The target was a DUF2461 domain-containing protein from Bacteroidales: MKSYSNISEILAFLSQLQANNNRPWFMQHKAQYDALRQAWEHDMERLIELMAQVDDQVCGLNVKNCVYRIYRDVRFSNDKSPYKNYFSGVLGKGGRHTKLSCYYVHFQPGNIILGGGIWCPDRPVLDKLRSLIDAEPDEFLKAVQPALDAGYQWDSDSLKRVPKGFDAAHPMARFLKMKEYLLLKRCPASYLDVDDWVARVAASLPVLKPMHDFLNYVFDDD

The starting binder was a nanobody, numbered sequentially along its chain: QVQLVESGGGLVRPGGSLRLSCAASGSISRFSAMGWYRQAPGKQRELVARIYALGVKRYADSVKGRFTISRDNAKNAVYLQMNSLKPEDTAVYYCNARNSYDRSKDYWGQGTQVTVSS

Structure prediction before any mutation:
Amino acid sequence: MKSYSNISEILAFLSQLQANNNRPWFMQHKAQYDALRQAWEHDMERLIELMAQVDDQVCGLNVKNCVYRIYRDVRFSNDKSPYKNYFSGVLGKGGRHTKLSCYYVHFQPGNIILGGGIWCPDRPVLDKLRSLIDAEPDEFLKAVQPALDAGYQWDSDSLKRVPKGFDAAHPMARFLKMKEYLLLKRCPASYLDVDDWVARVAASLPVLKPMHDFLNYVFDDD
Amino acid sequence: QVQLVESGGGLVRPGGSLRLSCAASGSISRFSAMGWYRQAPGKQRELVARIYALGVKRYADSVKGRFTISRDNAKNAVYLQMNSLKPEDTAVYYCNARNSYDRSKDYWGQGTQVTVSS
Repeated sequence: MKSYSNISEILAFLSQLQANNNRPWFMQHKAQYDALRQAWEHDMERLIELMAQVDDQVCGLNVKNCVYRIYRDVRFSNDKSPYKNYFSGVLGKGGRHTKLSCYYVHFQPGNIILGGGIWCPDRPVLDKLRSLIDAEPDEFLKAVQPALDAGYQWDSDSLKRVPKGFDAAHPMARFLKMKEYLLLKRCPASYLDVDDWVARVAASLPVLKPMHDFLNYVFDDD
Repeated sequence: QVQLVESGGGLVRPGGSLRLSCAASGSISRFSAMGWYRQAPGKQRELVARIYALGVKRYADSVKGRFTISRDNAKNAVYLQMNSLKPEDTAVYYCNARNSYDRSKDYWGQGTQVTVSS
């Protein structure tokens, strides 16, 4: 089976957009963008369907609620360029605004990322995550190991010191210092330059599910 | 050193309810987790429910929505409210307490029998 979108064509367009990041250029190339974006979103729908077979949190997602727009939010940036140079999306319960540990894909020239976890949790959630890791260290390590074995790596903002309430010599100190729990796999562009990149991504992401299942206990209601 | 005493087991008809209690000989606030496991004859002991600091709770899929775990620090007790009981819930139920400083030293109660039969 073949993917509808061609990742090499998307990355080439995004490279040009990065070099010409202004509204006149974008509007001149709008037809090319629309065609690439539509094909990519069609493939993201298929990715949702494949992932729903292995993770219930992905069931019933609408692709338009999972993917991010091309427009940058420049309100707090010195870089006022109006467009992102990447396509990206989140596969998680309720779409891209989910608070759960979930899946992420990011297609950018020179920066292909597959991964997931809990991104920038608020303090009450972070405190619960730390207490769960403190109480269940062996289960946490077992839950993340499949992703680590598959080449995902921790890419989490961290404190310099163990948070207040934990011993500095705590066996899990590395993970208690984390302010978020993100496992990412950085891939060469060639990784997705295949006939069916959707199938390749869908074969990779499920190794993150044990981590999601563990971390998402903090969101379980009675 | 720490003793856990279960109570509340018994015989109940399908669809019935039971409330298990686990009383600890010391302050339960020092444990990082407390909960309930069960073991049916010929089966491995399995997690039923666990409660952590800050109120995080876990349930086995087979009991989610039917069972509720809670703790009362003032009474040094952990409870398991079991509703809509089924014959497959028949097992010996064990209270467990986990010490965050010495994970080889989980504490276990002696168990209480729950039998669900028509």

All structures and binding outcomes here were computed, not measured.

The first design carried Arg50 to Glu and Tyr52 to Asn, and was predicted to bind far less readily than the start. In the binder's CDR2, Arg50 had formed a salt bridge with target Glu136, while Tyr52 had hydrogen-bonded to it and packed against Leu132, Ala135 and Glu136. The variant could not be placed reliably. An acid facing Glu136 and the missing ring were both plausible causes.

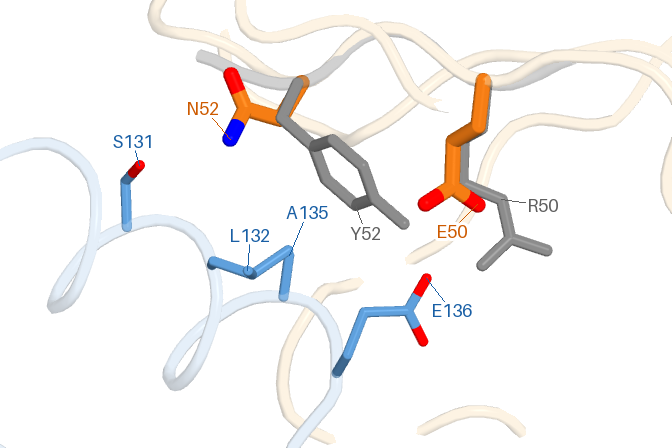
Arg50 to Glu and Tyr52 to Asn on the earlier pose, with old side chains gray, new ones orange, and target Ser131, Leu132, Ala135 and Glu136 blue. Here and below, any dashes link polar atoms that lie close in one sampled model; only those that persist from model to model count as bonds in the text.

Leu54 to Ala with Val56 to Thr appeared to improve predicted binding. Leu54 had lain against target Asp127, Lys128 and Ser131; alanine kept the Lys128 contact, and the backbones of binder residues 53 and 54 now hydrogen-bonded to Ser131. Thr56 left target Lys128 but stayed on Tyr217 and Val218, and binder Tyr101 gained contact with target Asp167. A smaller residue 54 may have let CDR2 settle closer to the helix. This design became the current lead.

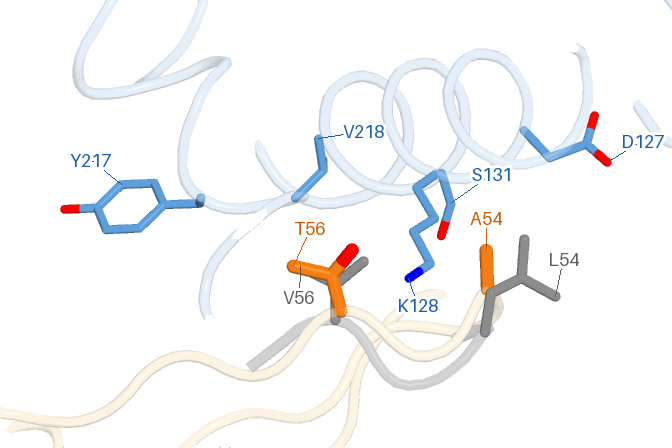
Leu54 to Ala and Val56 to Thr, near target Lys128, Ser131, Tyr217 and Val218.

Introduced together, Ser32 to Thr, Arg50 to Glu, Ser100 to Gly and Tyr101 to Phe were a large setback for predicted binding, leaving no trustworthy pose. The original residues had contacted target Ala135, Glu136, Asp134 and Asp167, respectively. Charge reversal at position 50 was again a suspect, though it was not isolated.

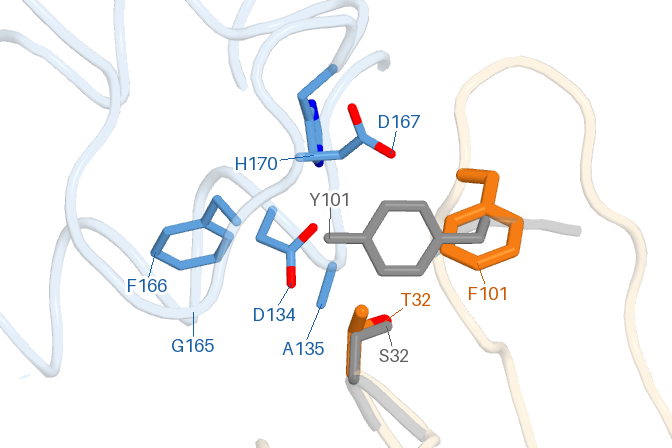
Tyr101 to Phe and Ser32 to Thr on the earlier pose, near target Ala135 and Asp167.

Here is what Ser32 to Thr and Thr56 to Gly did: they sharply lowered predicted affinity. Thr32, in CDR1, still rested on target Ala135, but Gly56 gave up target Tyr217 and Val218 and only grazed Lys128. That hydrophobic patch probably needed a side chain to cover it.

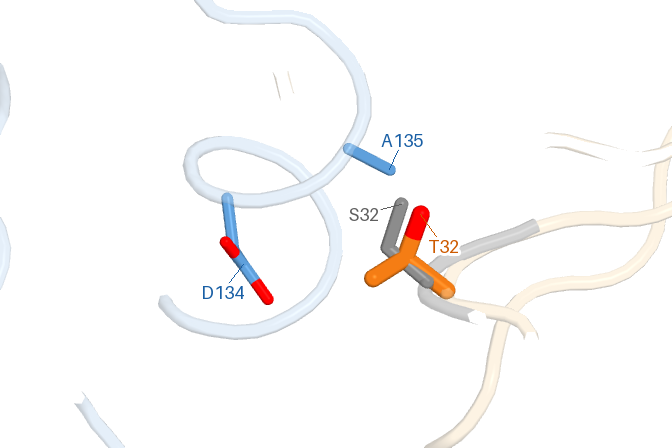
Ser32 to Thr, beside target Asp134 and Ala135.

Computed against the current lead, Ser32 to Asn with Thr56 to Ile came out roughly flat for binding. The pose changed, however. Asn32 left target Ala135 and brushed Asp220, while Ile56 lay against target Leu132, Glu136, Phe214 and Tyr217. New hydrophobic packing may have offset what the shift cost. Neither mutation was kept.

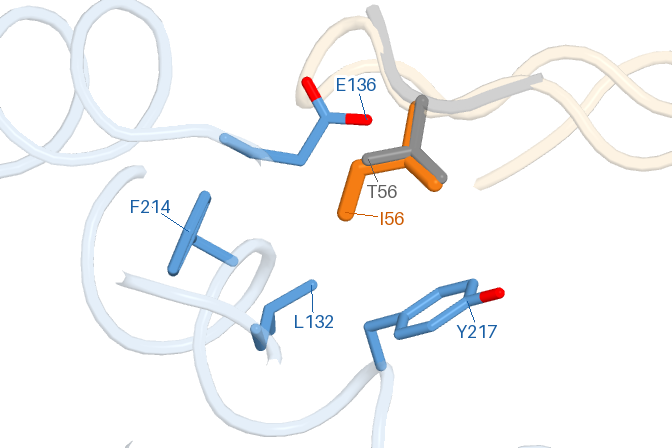
Thr56 to Ile, with the old binder on the new pose, near target Leu132, Glu136, Phe214 and Tyr217.

Carrying Ser32 to Ala and Asn99 to Asp, the binder was expected to attach more firmly. Ala32 sat on target Ala135 as serine had, perhaps a better match for that nonpolar neighbor. Position 99, in CDR3, had no lasting target contact before or after, and binder Tyr101 lost its packing against target Asp167. The contacts did not clearly explain the gain, but this became the current lead.

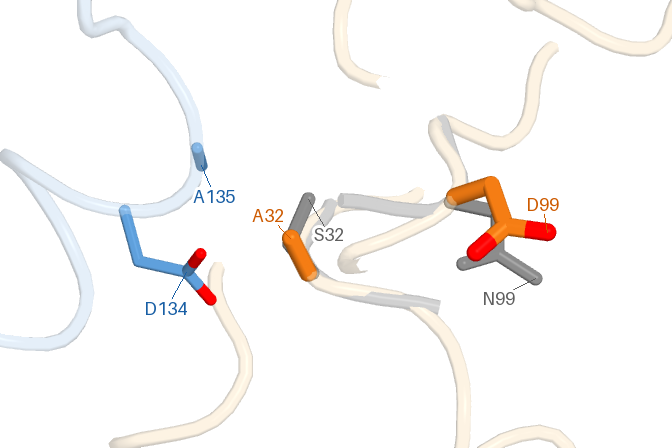
Ser32 to Ala and Asn99 to Asp, with target Asp134 and Ala135.

Given Ala53 to Asp, Ala54 to Leu, Thr56 to Val and Arg103 to Ser, the binder was predicted to bind less readily. Leu54 met target Asp127 and Lys128, but both backbone hydrogen bonds to Ser131 disappeared. Val56 exchanged target Tyr217 for Lys128, and Ser103 only skimmed target Pro137, where arginine had packed. The result fitted a benefit from close backbone approach in CDR2.

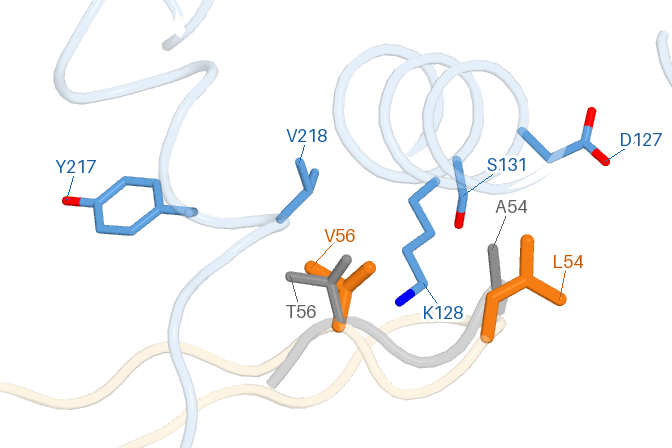
Thr56 to Val and Ala54 to Leu, near target Asp127, Lys128, Ser131 and Val218.

Arg58 to Ser with Arg103 to Lys appeared to impair predicted binding severely, and no dependable pose emerged. Arg58 had made salt bridges with target Glu136 and Glu139, and had both packed against and hydrogen-bonded to Tyr217. Losing all this probably mattered more than the charge-preserving swap beside target Pro137.

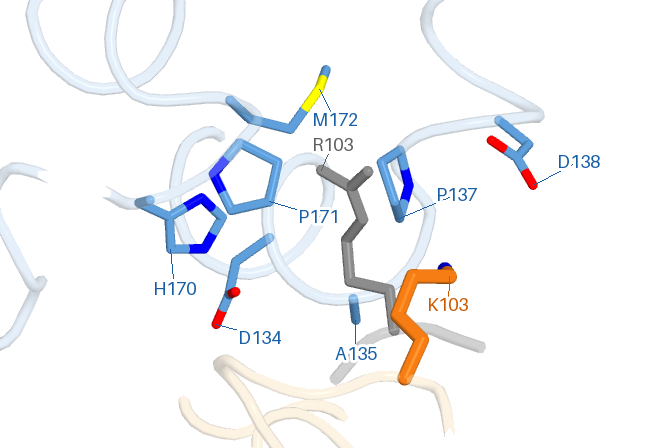
Arg103 to Lys, near target Asp134, Pro137 and Asp138.

Introduced into the current lead, Arg50 to Tyr and Arg58 to Thr were a major setback for computed binding. The pose was uncertain, so new contacts could not be read. Both replacements could donate hydrogen bonds, but neither supplied the positive charge that target Glu136 and Glu139 seemed to favor.

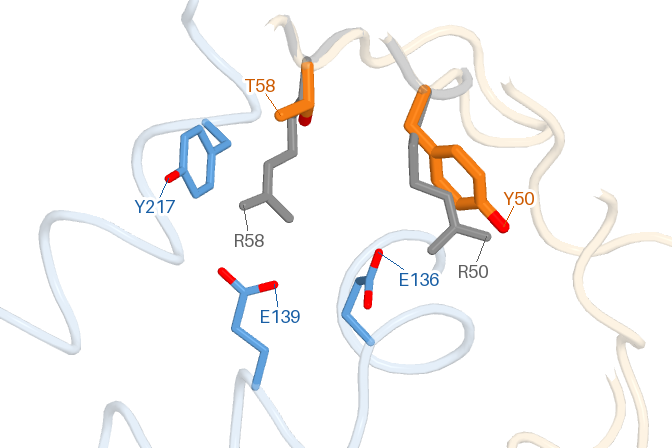
Arg50 to Tyr and Arg58 to Thr on the earlier pose, near target Glu136, Glu139 and Tyr217.

The effect of Ala53 to Ser, Ala54 to Pro, Tyr59 to Ile and Ser100 to Glu was to lower predicted affinity greatly, with no reliable placement. Proline, being rigid and lacking a backbone NH, may have disrupted the loop's bonds to target Ser131. Glu100 put an acid where serine had hydrogen-bonded to target Asp134, while Tyr59 had scarcely reached target Asp222.

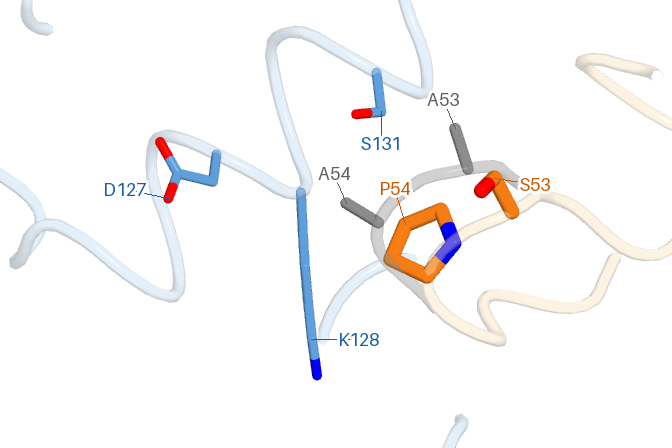
Ala54 to Pro and Ala53 to Ser, beside target Asp127, Lys128 and Ser131.

Compared with the current lead, Arg50 to Asn, Tyr52 to Ile, Arg58 to Asn and Arg103 to Pro were strongly negative for computed binding. No convincing complex formed in the model. Three partners of target Glu136 had been replaced at once, along with the arginine on Pro137, so no single mutation could be blamed.

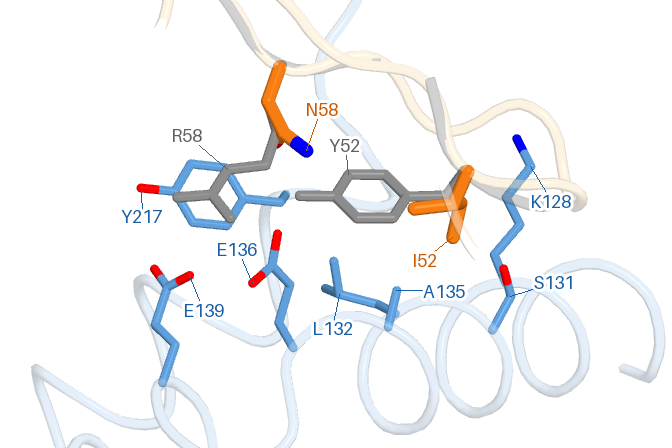
Tyr52 to Ile and Arg58 to Asn on the earlier pose, near target Leu132, Glu136, Glu139 and Tyr217.

Carrying Tyr59 to Pro and Ser100 to Gly, the binder was expected to attach less firmly. Position 59 lost its faint contact with target Asp222, and position 100 its hydrogen bond to target Asp134. Either that missing bond or altered backbone geometry could have been responsible.

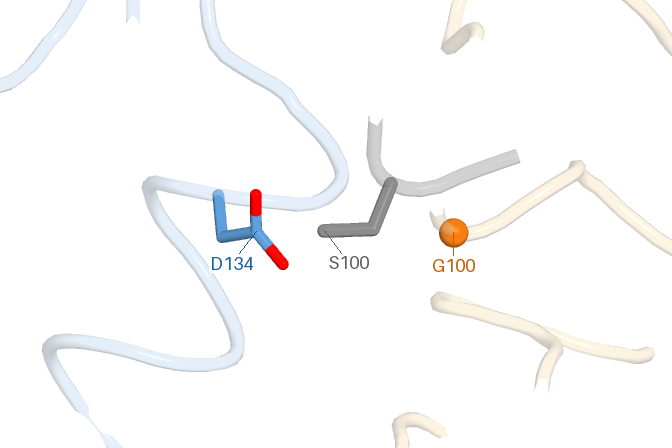
Ser100 to Gly, beside target Asp134.

With Arg30 to Thr, Ser100 to His, Tyr101 to Ser and Asp102 to Ser, the binder was predicted to bind more readily. His100 kept the hydrogen bond to target Asp134 and added packing against it. Positions 101 and 102 had lacked stable contacts; now Ser101 made two hydrogen bonds with target Asp134 and touched Pro137, while Ser102 rested on target Asp167 and His170. Position 30 remained off the interface. Small, neutral residues may have let CDR3 fit against this acidic surface. All four mutations passed into the current lead.

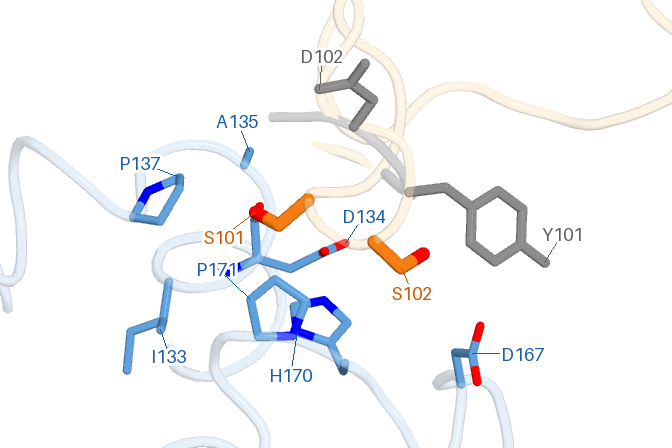
Tyr101 to Ser and Asp102 to Ser, with the old binder on the new pose, near target Asp134, Pro137, Asp167 and His170.

Arg50 to His with Ser101 to Tyr appeared to impair modelled binding greatly. His50 offered target Glu136 a hydrogen bond in place of a salt bridge, and Tyr101 left target Asp134 and Pro137 for Asp167, His170 and Pro171. Binder Arg58 also lost its hydrogen bond to target Tyr217. A new salt bridge from framework Lys64 to target Asp220 evidently did not compensate.

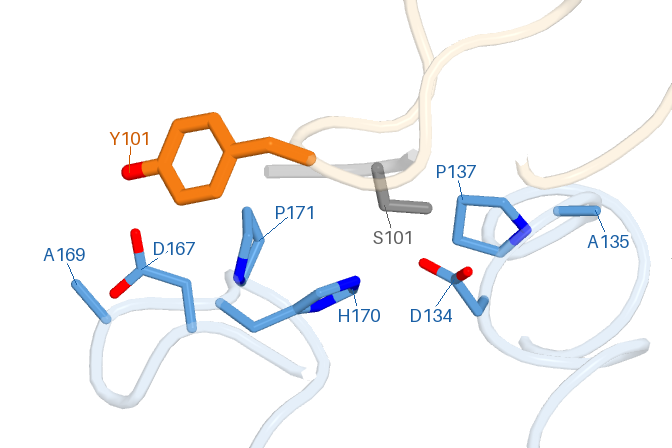
Ser101 to Tyr, near target Asp134, Asp167, His170 and Pro171.

Introduced as a set, Ala33 to Val, Thr56 to Val, Asp99 to Glu and Ser101 to Tyr were a large setback for predicted binding. Tyr101 again abandoned target Asp134, this time bonding to the backbone of Gly165 and Asp167, and Val56 lost target Tyr217. Glu99 made no lasting contact. Val33 gained packing on target Ala135, and binder Arg103 a salt bridge with target Asp138, so the new contacts seemed worth less than the lost ones.

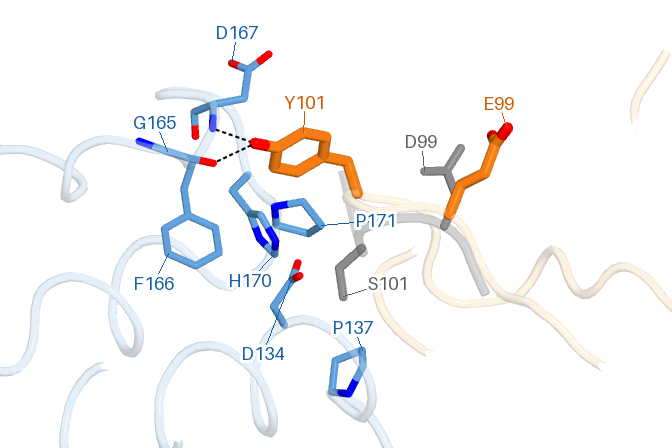
Ser101 to Tyr and Asp99 to Glu, with target Asp134, Gly165, Phe166 and Asp167.

Here is what Tyr52 to Ile and Ala54 to Val did: they lowered predicted affinity steeply. Ile52 still packed against target Leu132 and Ala135 but had no hydroxyl for Glu136. Val54 touched target Lys128 and Ser131, yet both backbone hydrogen bonds to Ser131 were gone, and the binder's arginines rearranged around target Glu139. Hydrophobic contact alone seemed a poor substitute for those bonds.

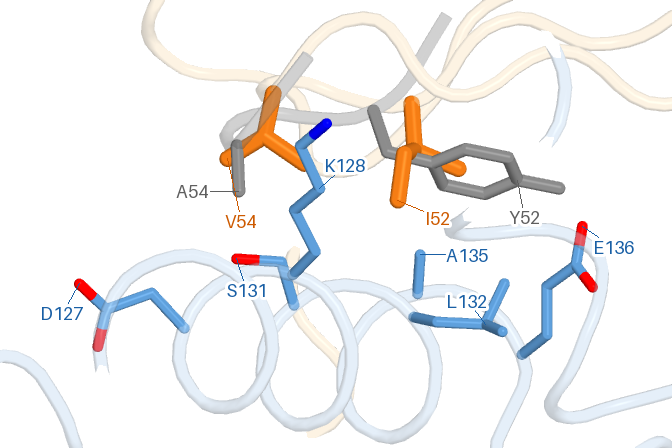
Tyr52 to Ile and Ala54 to Val, near target Lys128, Ser131, Leu132 and Glu136.

Computed against the current lead, Tyr52 to Arg, Thr56 to Tyr, Tyr59 to Phe and Arg98 to Gly were strongly negative for binding. In a changed pose, Arg52 formed salt bridges with target Glu136 and Glu139, Tyr56 lay on target Leu132 and Tyr217, and the Phe59 backbone bonded to target Asp220. Gly98 lost the arginine's links to target Glu136 and the Ala135 backbone, which, with the shift, may have outweighed those gains.

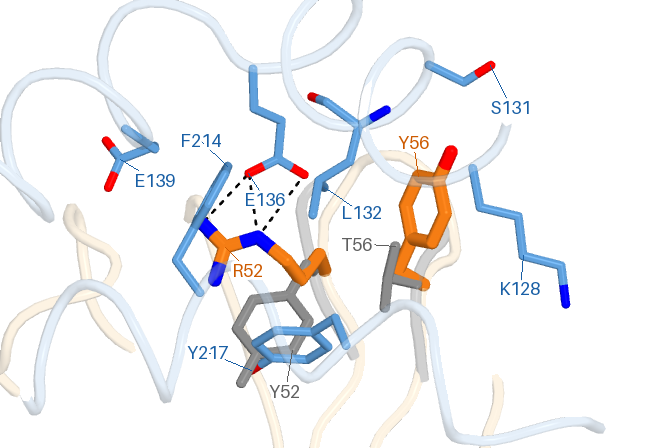
Tyr52 to Arg and Thr56 to Tyr, with the old binder on the new pose, near target Leu132, Glu136, Glu139 and Tyr217.

The best design combined Arg30 to Thr, Ser32 to Ala, Leu54 to Ala, Val56 to Thr, Asn99 to Asp, Ser100 to His, Tyr101 to Ser and Asp102 to Ser. It had a confidently modelled interface and was predicted to bind far better than the start: QVQLVESGGGLVRPGGSLRLSCAASGSISTFAAMGWYRQAPGKQRELVARIYAAGTKRYADSVKGRFTISRDNAKNAVYLQMNSLKPEDTAVYYCNARDHSSRSKDYWGQGTQVTVSS

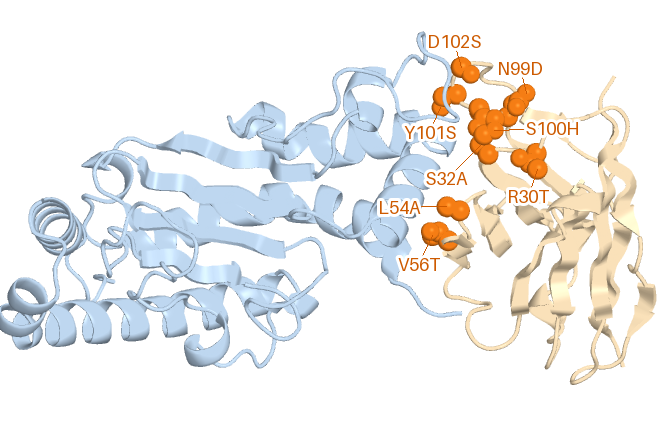
The final complex, with the target pale blue, the binder pale orange and the mutated side chains as orange spheres.

The predictions favored a binder that surrounded target Glu136 with Arg50, Arg58, Arg98 and the ring and hydroxyl of Tyr52, with Arg58 also reaching target Glu139 and Tyr217. They favored alanines at binder positions 53 and 54 beside target Ser131, threonine at 56 on target Tyr217 and Val218, and alanine at 32 on target Ala135. In CDR3, they preferred His100 and Ser101 bonded to target Asp134, with a small, neutral residue at 102. Because mutations always came in groups, each preference was an inference. The changes to avoid were removing or reversing the charges facing Glu136, replacing Tyr52, adding bulk at 54, and placing glycine at 56 or tyrosine at 101.